Interviewer: A glycine, a residue with no side chain to offer, sits in a target loop right against the nanobody's CDR3. The target is a heme-binding protein from Rhodoplanes sp. Z2-YC6860, or possibly one domain of it: MKDCIMRSSSTAAAYLIATVALLQPAHAEPPQGVVMVRDLSLQLAKQIAQAALDHCRAQNFKVGVSVVDRGAHVLISIRDDGTAHHVIELAERKAYTARIFRQTTGQFVDRIISNPRSQGLKDTKGVLASLGGVPIKVGDDTIGSVGVSGAPGGQNDEDCAAAGVAKVADQLK

The starting nanobody is: QVQLVESGGGLVQAGGSLRLSCAASGSISSNSIMGWYRQAPGKQRELVAAIINGRVIYYADSVKGRFTLSRDNAKNTVYLQMNSLKPEDTAVYYCNVNLSPDYWGQGTQVTVSS

Modelled complex:
Amino acid sequence: MKDCIMRSSSTAAAYLIATVALLQPAHAEPPQGVVMVRDLSLQLAKQIAQAALDHCRAQNFKVGVSVVDRGAHVLISIRDDGTAHHVIELAERKAYTARIFRQTTGQFVDRIISNPRSQGLKDTKGVLASLGGVPIKVGDDTIGSVGVSGAPGGQNDEDCAAAGVAKVADQLK
Amino acid sequence: QVQLVESGGGLVQAGGSLRLSCAASGSISSNSIMGWYRQAPGKQRELVAAIINGRVIYYADSVKGRFTLSRDNAKNTVYLQMNSLKPEDTAVYYCNVNLSPDYWGQGTQVTVSS
Repeated sequence: MKDCIMRSSSTAAAYLIATVALLQPAHAEPPQGVVMVRDLSLQLAKQIAQAALDHCRAQNFKVGVSVVDRGAHVLISIRDDGTAHHVIELAERKAYTARIFRQTTGQFVDRIISNPRSQGLKDTKGVLASLGGVPIKVGDDTIGSVGVSGAPGGQNDEDCAAAGVAKVADQLK
Repeated sequence: QVQLVESGGGLVQAGGSLRLSCAASGSISSNSIMGWYRQAPGKQRELVAAIINGRVIYYADSVKGRFTLSRDNAKNTVYLQMNSLKPEDTAVYYCNVNLSPDYWGQGTQVTVSS
């Protein structure tokens, strides 16, 4: 007679445990042989490049702009009429730097100045410790970057790069 | 790590003004991009304004001429002065650093009544 009551209580507890397990089936993921990452599209890269160029033009600055993807591969480079032939190389290196270090090149320069032990980072191949590079982010995920060169002073270059990203900020998902 | 605290929201009648503040703590470079986003009910978040190193580099078309973004470097604070407010400005307003739209604080509610 005592066994029926204990079985009823144990059955109710086991029922609740089984119900919770059935309501929360964690789907087992197979071992991952590949990863999925967000990457910058050419469609957005074109808009970023044009918006950066337009921001500089509004201030009568003639610049080169380079936009790179997650892998730091160039998606687009454009340069304004009459700019020096080096502006594209410099813009690409600023974009590369912002992509690799996941910060504006202004922030990177500040890091180098304030931390003498970080000085060797500027010796990384393809890096340029000069203002004008801005990363393109979705949360903590850096999916590309933009670099600008040719304005008077690197701060003006970086303003134009930042304006390029701001133009498409609502589309970064 | 940077922490952002938004304030200055409230209820206001159409045509009124509000001033939003975002105080930043932690390590912030003057070369950081700071901005304001907003999200109205049932709408996606949108960038409203952005500033780098004391220079405004973006205003949304819907707010140009009505909103003014400024930065006080001594207080490590950005301000959004919102004038001539309209009911369509009703939203939660979020401060942001480096245009990184996945990291949001609590925000500050702005409600504009007709």

How should we read what follows?

Designer: All structures and effects on binding come from a computer model's assessment of the interface, not from measurement. Numbering runs sequentially along each chain, without an antibody scheme, and that glycine is G139. Each mutant is compared with the parent, the best design so far.

Interviewer: What does S100Q do in the binder's CDR3?

Designer: The modelled interaction gets much weaker. S100 hydrogen-bonds to the backbone of target G139, whereas the mutant cannot be placed reliably. Glutamine may be too long to fit against this loop.

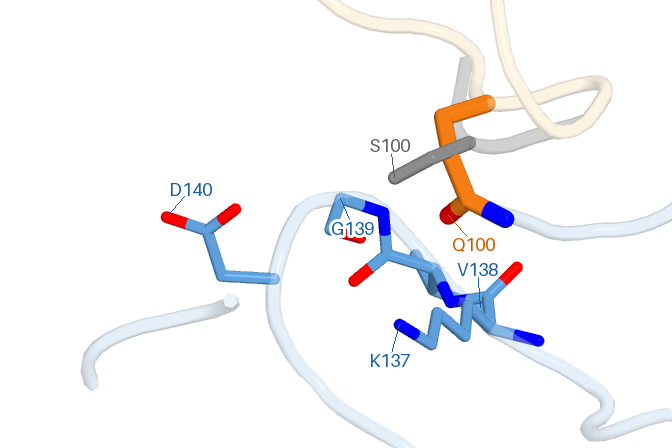
S100Q near target K137, V138, G139 and D140, with the old side chain gray, the new one orange and target residues blue. In every panel, a dashed line is a polar contact in that particular model; some don't hold up in repeat predictions, and the text doesn't count them.

Interviewer: And Y103N, further along CDR3?

Designer: It is predicted to destabilize the complex severely. The tyrosine lies against target G139 and hydrogen-bonds to D140. With asparagine, no dependable pose emerges, perhaps because a short amide supplies neither the ring's surface nor its reach.

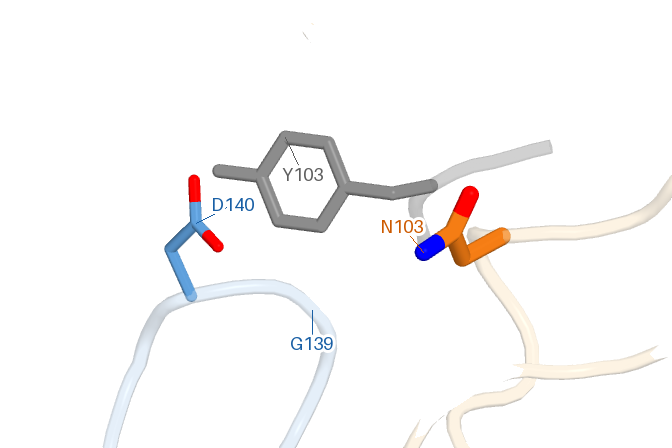
Y103N beside target G139 and D140.

Interviewer: What about N31G in CDR1?

Designer: The modelled interface improves, and this mutant becomes the parent. N31 hydrogen-bonds to target D110 and the G106 backbone, while glycine only grazes T104 and Q107. Binder I52 also loses its packing against target E158. Those losses don't explain the gain, though glycine's flexibility may let CDR1 settle with less strain.

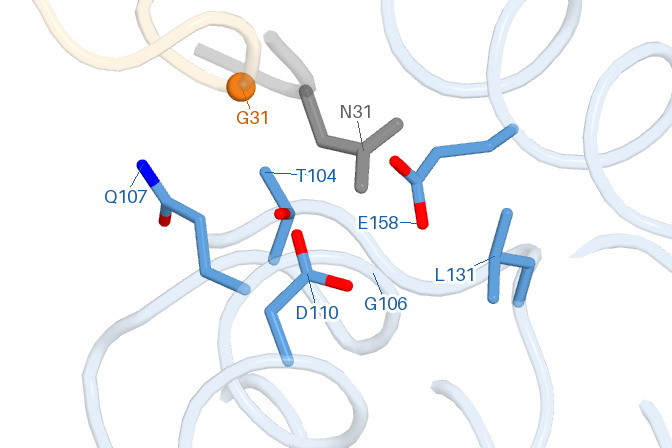
N31G with target T104, G106, Q107 and D110.

Interviewer: Back in CDR3, how does S100N fare?

Designer: The modelled interaction gets stronger, so the swap is kept alongside N31G. In this parent, serine only brushes target K137, V138 and G139. Asparagine nestles against them and hydrogen-bonds to the G139 backbone, while binder S29 gains contact with target Q107. One carbon shorter than glutamine, it seems to hold its amide at a suitable distance.

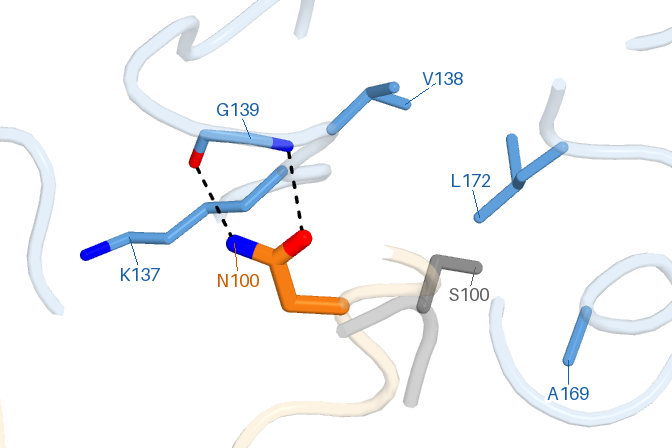
S100N among target K137, V138, G139, A169 and L172.

Interviewer: What happens with I33V in CDR1?

Designer: The modelled interface deteriorates sharply. I33 rests on A162 in a target helix, and the valine mutant has no trustworthy placement. Alanine protrudes very little, so its partner may need isoleucine's extra carbon to reach it.

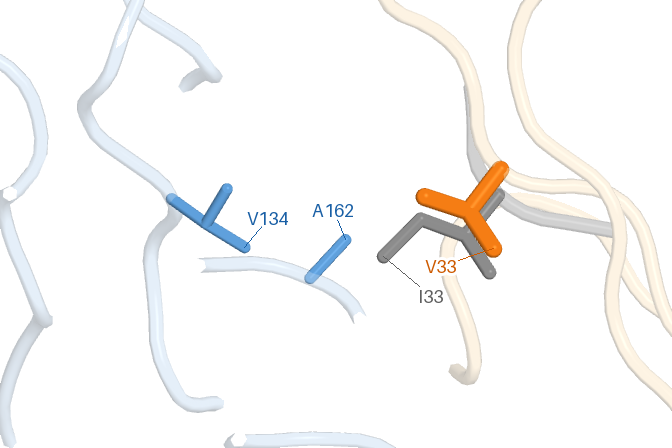
I33V near target V134 and A162.

Interviewer: And R55L in CDR2?

Designer: That swap is predicted to destabilize the complex greatly. R55 forms a salt bridge with target D159, hydrogen-bonds to N156 and leans on Q155. The mutant's pose is uncertain, but leucine has neither charge nor side-chain hydrogen-bond donors, which probably makes it a poor match for this polar patch.

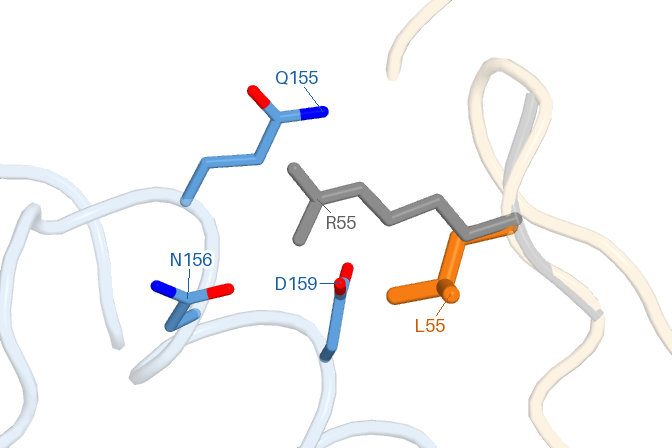
R55L laid onto the parent's pose, with target Q155, N156 and D159.

Interviewer: What does I33Y do in CDR1?

Designer: The modelled interaction gets far weaker. Tyrosine meets target A166 instead of A162. New contacts form elsewhere, but binder S29 and S32 lose target Q107, and framework L47 loses target A169. The ring may be too bulky to preserve the parent's fit.

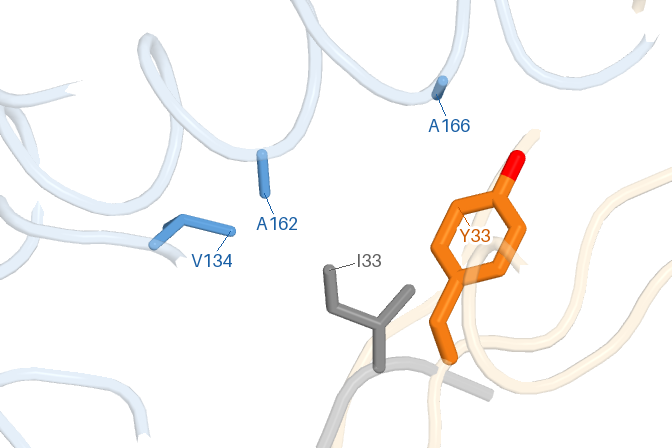
I33Y with target V134, A162 and A166.

Interviewer: How about P101S in CDR3?

Designer: The modelled interface is about as good as before, and the parent stays. Proline sits against target V138 and L172, while serine merely skims G139. Gains elsewhere may offset the lost packing, including hydrogen bonds from binder Q44 to target K173 and between the backbones of binder N100 and target G139.

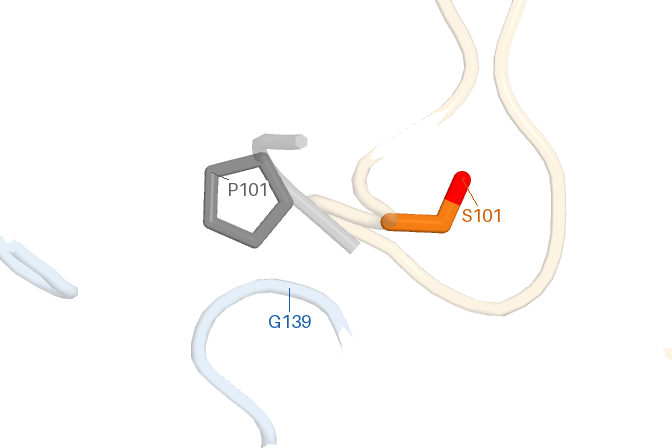
P101S near target G139, with the parent laid onto the mutant's pose.

Interviewer: What comes of I57T in CDR2?

Designer: The modelled interaction becomes much weaker. I57 fits among target H55, D159, A162 and A163, and with threonine the model finds no convincing arrangement. A smaller, more polar side chain probably covers that helical surface poorly.

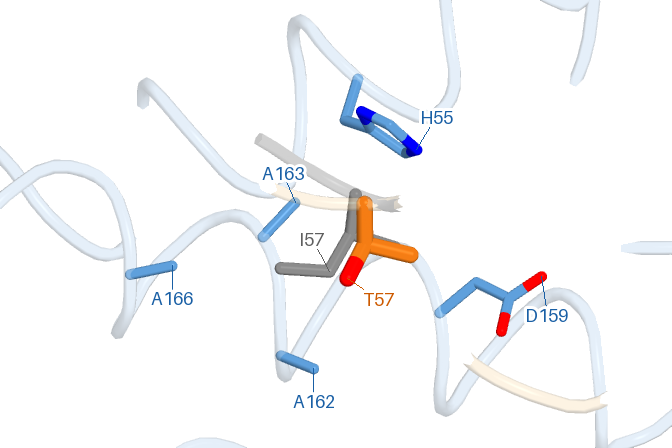
I57T among target H55, D159, A162, A163 and A166.

Interviewer: And D102H in CDR3?

Designer: It is predicted to stabilize the complex, and joins N31G and S100N in the parent. Aspartate makes a salt bridge with target R38 and a hydrogen bond to the G139 backbone. Histidine gives those up and lies against V138 as well as G139. Stripping water from a charged group is costly, so a ring covering the loop may be the better bargain.

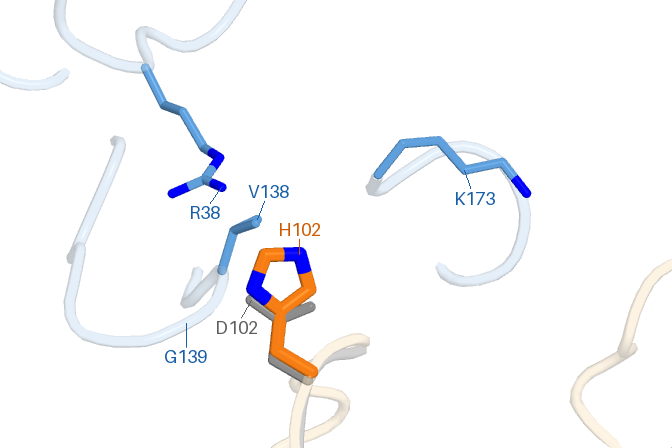
D102H with target R38, V138, G139 and K173.

Interviewer: Staying in CDR3, what about N100I?

Designer: The modelled interface deteriorates badly. Isoleucine still touches target K137 and G139, but lacks asparagine's hydrogen bond and its contact with V138. Neighbouring binder P101 also comes off target V138 and L172. Taken with serine and glutamine, this suggests that both length and polarity matter here.

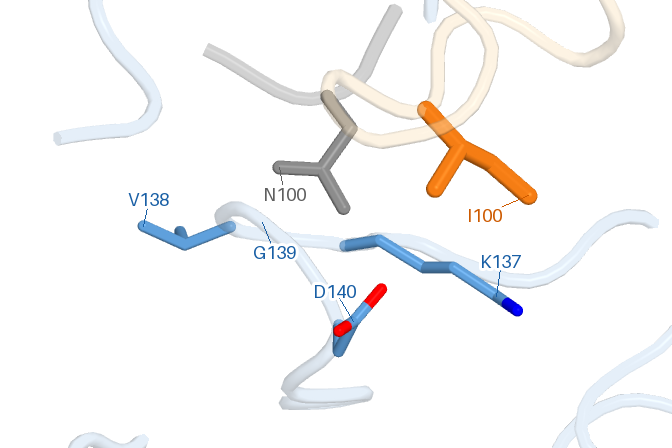
N100I beside target K137, V138, G139 and D140.

Interviewer: How does I57L fare in CDR2?

Designer: The modelled interaction gets far weaker. Leucine keeps target D159 and A162, and its backbone hydrogen-bonds to H55, but the packing against H55 and A163 goes. Binder S32 and L47 lose contacts too. Since leucine is as large and as hydrophobic as isoleucine, the difference probably lies in where the side chain branches.

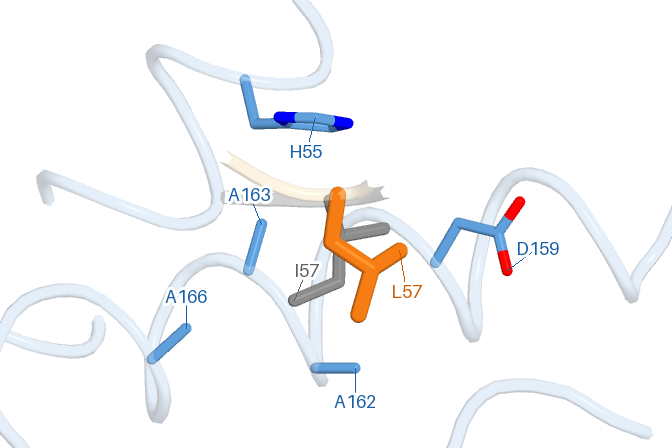
I57L with target H55, D159, A162, A163 and A166.

Interviewer: What does P101S do in the parent that carries H102?

Designer: Here it is predicted to destabilize the complex. Proline now contacts target K173 as well as V138 and L172, while serine again hardly reaches G139. Binder N100 gains hydrogen bonds to the target backbone but stops packing against K137 and V138. Proline may have more to lose in this parent, so a neutral swap need not stay neutral when its neighbour changes.

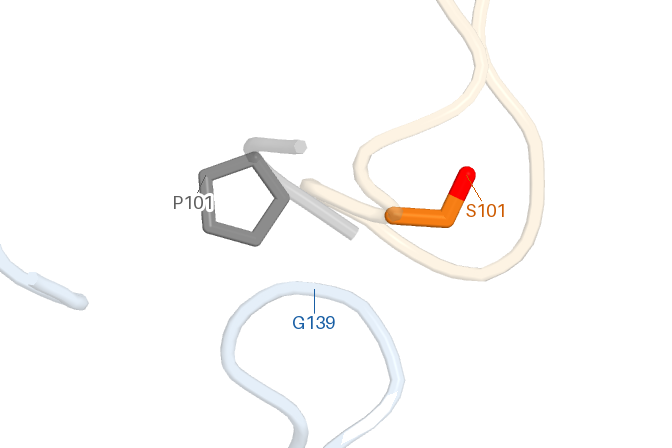
P101S and target G139, with the parent superimposed on the mutant's pose.

Interviewer: And Y103T in CDR3?

Designer: The modelled interface deteriorates greatly. Tyrosine's contacts with target G139 and D140 vanish, and threonine finds no lasting partner. The binder shifts, and its S29 and S32 lose their hydrogen bonds to target Q107. Like asparagine, threonine appears too short.

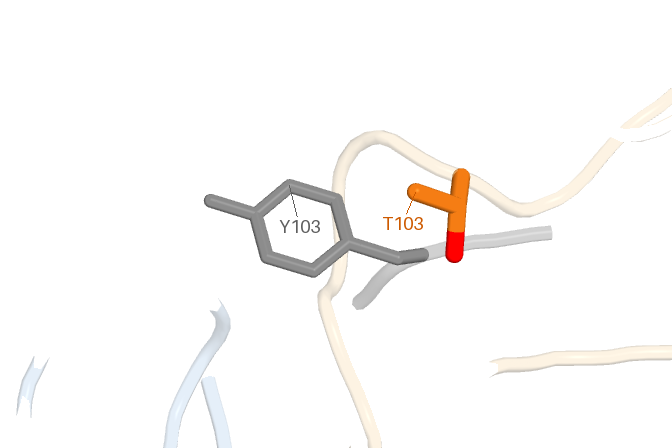
Y103T with the parent laid onto the mutant's pose and no target residue close enough to draw.

Interviewer: What is the effect of G31A in CDR1?

Designer: The modelled interaction gets weaker. Where glycine makes only glancing contact, alanine presses on target Q107 and hydrogen-bonds through its backbone to T104. However, binder S29 loses its bond to Q107, and binder P101 loses target K173. As with asparagine, a side chain here may buy local contacts at the expense of the overall fit.

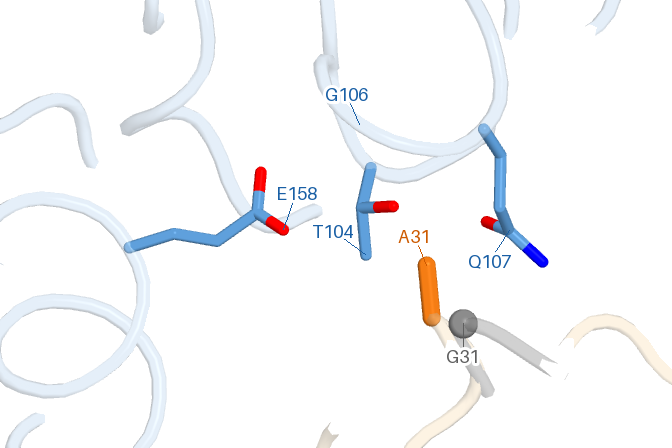
G31A near target T104, G106, Q107 and E158.

Interviewer: What about N98T in CDR3?

Designer: It is predicted to destabilize the complex substantially. Asparagine only brushes target K137, and threonine only V165 and A169, so direct contacts explain little. The binder repositions, with its S32 losing target Q107 and its L47 losing A169 and D170. N98 may help hold CDR3 in shape.

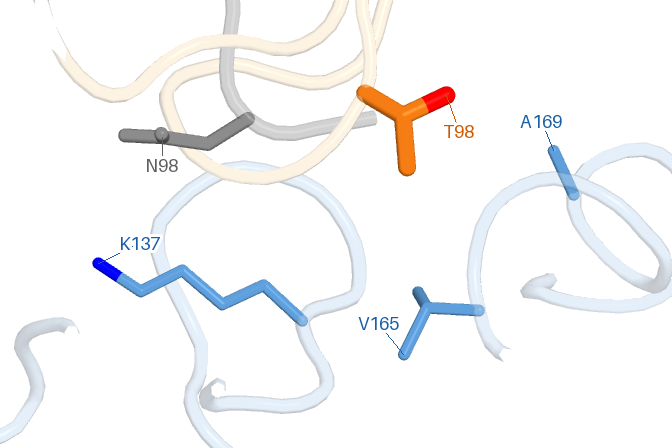
N98T with target K137, V165 and A169.

Interviewer: How does Y103W turn out in that loop?

Designer: The modelled interaction is essentially unchanged, and the parent keeps tyrosine. Tryptophan preserves the packing against target G139 without the hydrogen bond to D140. Set beside asparagine and threonine, this suggests that the ring matters more than the bond. Glycine leaves its backbone exposed, which can suit a flat aromatic partner.

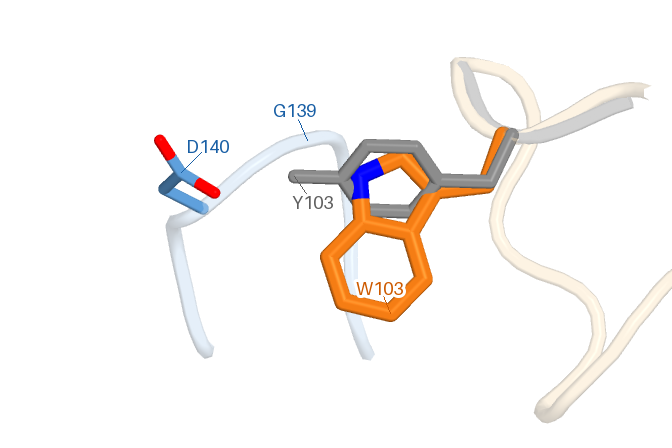
Y103W beside target G139 and D140.

Interviewer: And I33Y in CDR1, with H102 present?

Designer: The modelled interface again deteriorates sharply. Tyrosine trades target A162 for A166, and the binder moves, losing the hydrogen bonds from its S29 and S32 to target Q107. With valine also disfavored, the position seems to have a narrow size tolerance.

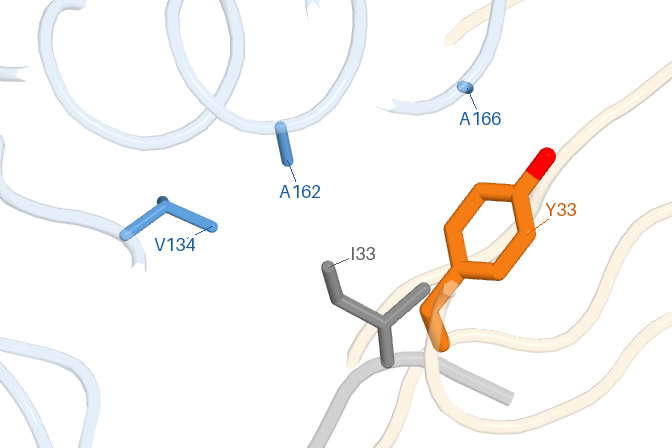
I33Y near target V134, A162 and A166.

Interviewer: Which design comes out best overall?

Designer: The one carrying N31G, S100N and D102H. Its modelled interaction is far stronger than the starting nanobody's, and its interface is predicted with confidence, though real binding is unknown. Its sequence is: QVQLVESGGGLVQAGGSLRLSCAASGSISSGSIMGWYRQAPGKQRELVAAIINGRVIYYADSVKGRFTLSRDNAKNTVYLQMNSLKPEDTAVYYCNVNLNPHYWGQGTQVTVSS

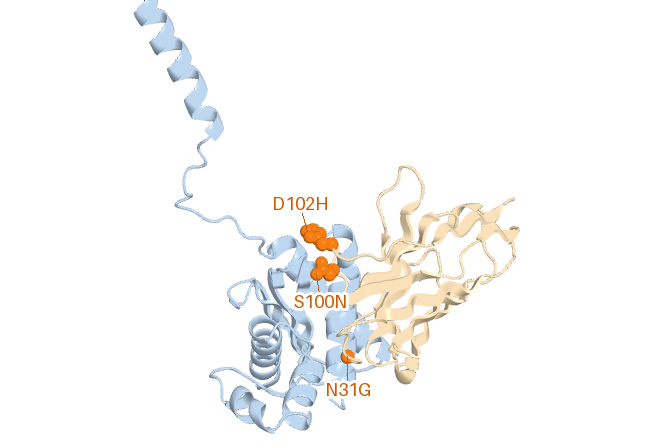
The whole final complex, with the target pale blue, the binder pale orange and the side chains that differ from the start as orange spheres.

Interviewer: So what does this target want from a binder?

Designer: On the helical surface around target A162, the predictions favor closely fitted hydrophobic side chains, with isoleucine at binder positions 33 and 57. Next to them, they favor R55 for its positive charge opposite target D159. Binder L47, Y58 and L99 cover the area around target A166, though no swap tests them.

Along the target's G139 loop, they favor a short amide at binder position 100, proline at 101, histidine over aspartate at 102, and tyrosine or tryptophan at 103. They also favor binder G31 and N98, although both scarcely meet the target.

They argue against resizing I33, reshaping I57, making position 55 or 100 hydrophobic, lengthening N100, or putting a small polar residue at 103. It also pays to look beyond the swap, since several mutants with weaker predicted binding gain contacts in one place while CDR1 loses its hold on target Q107.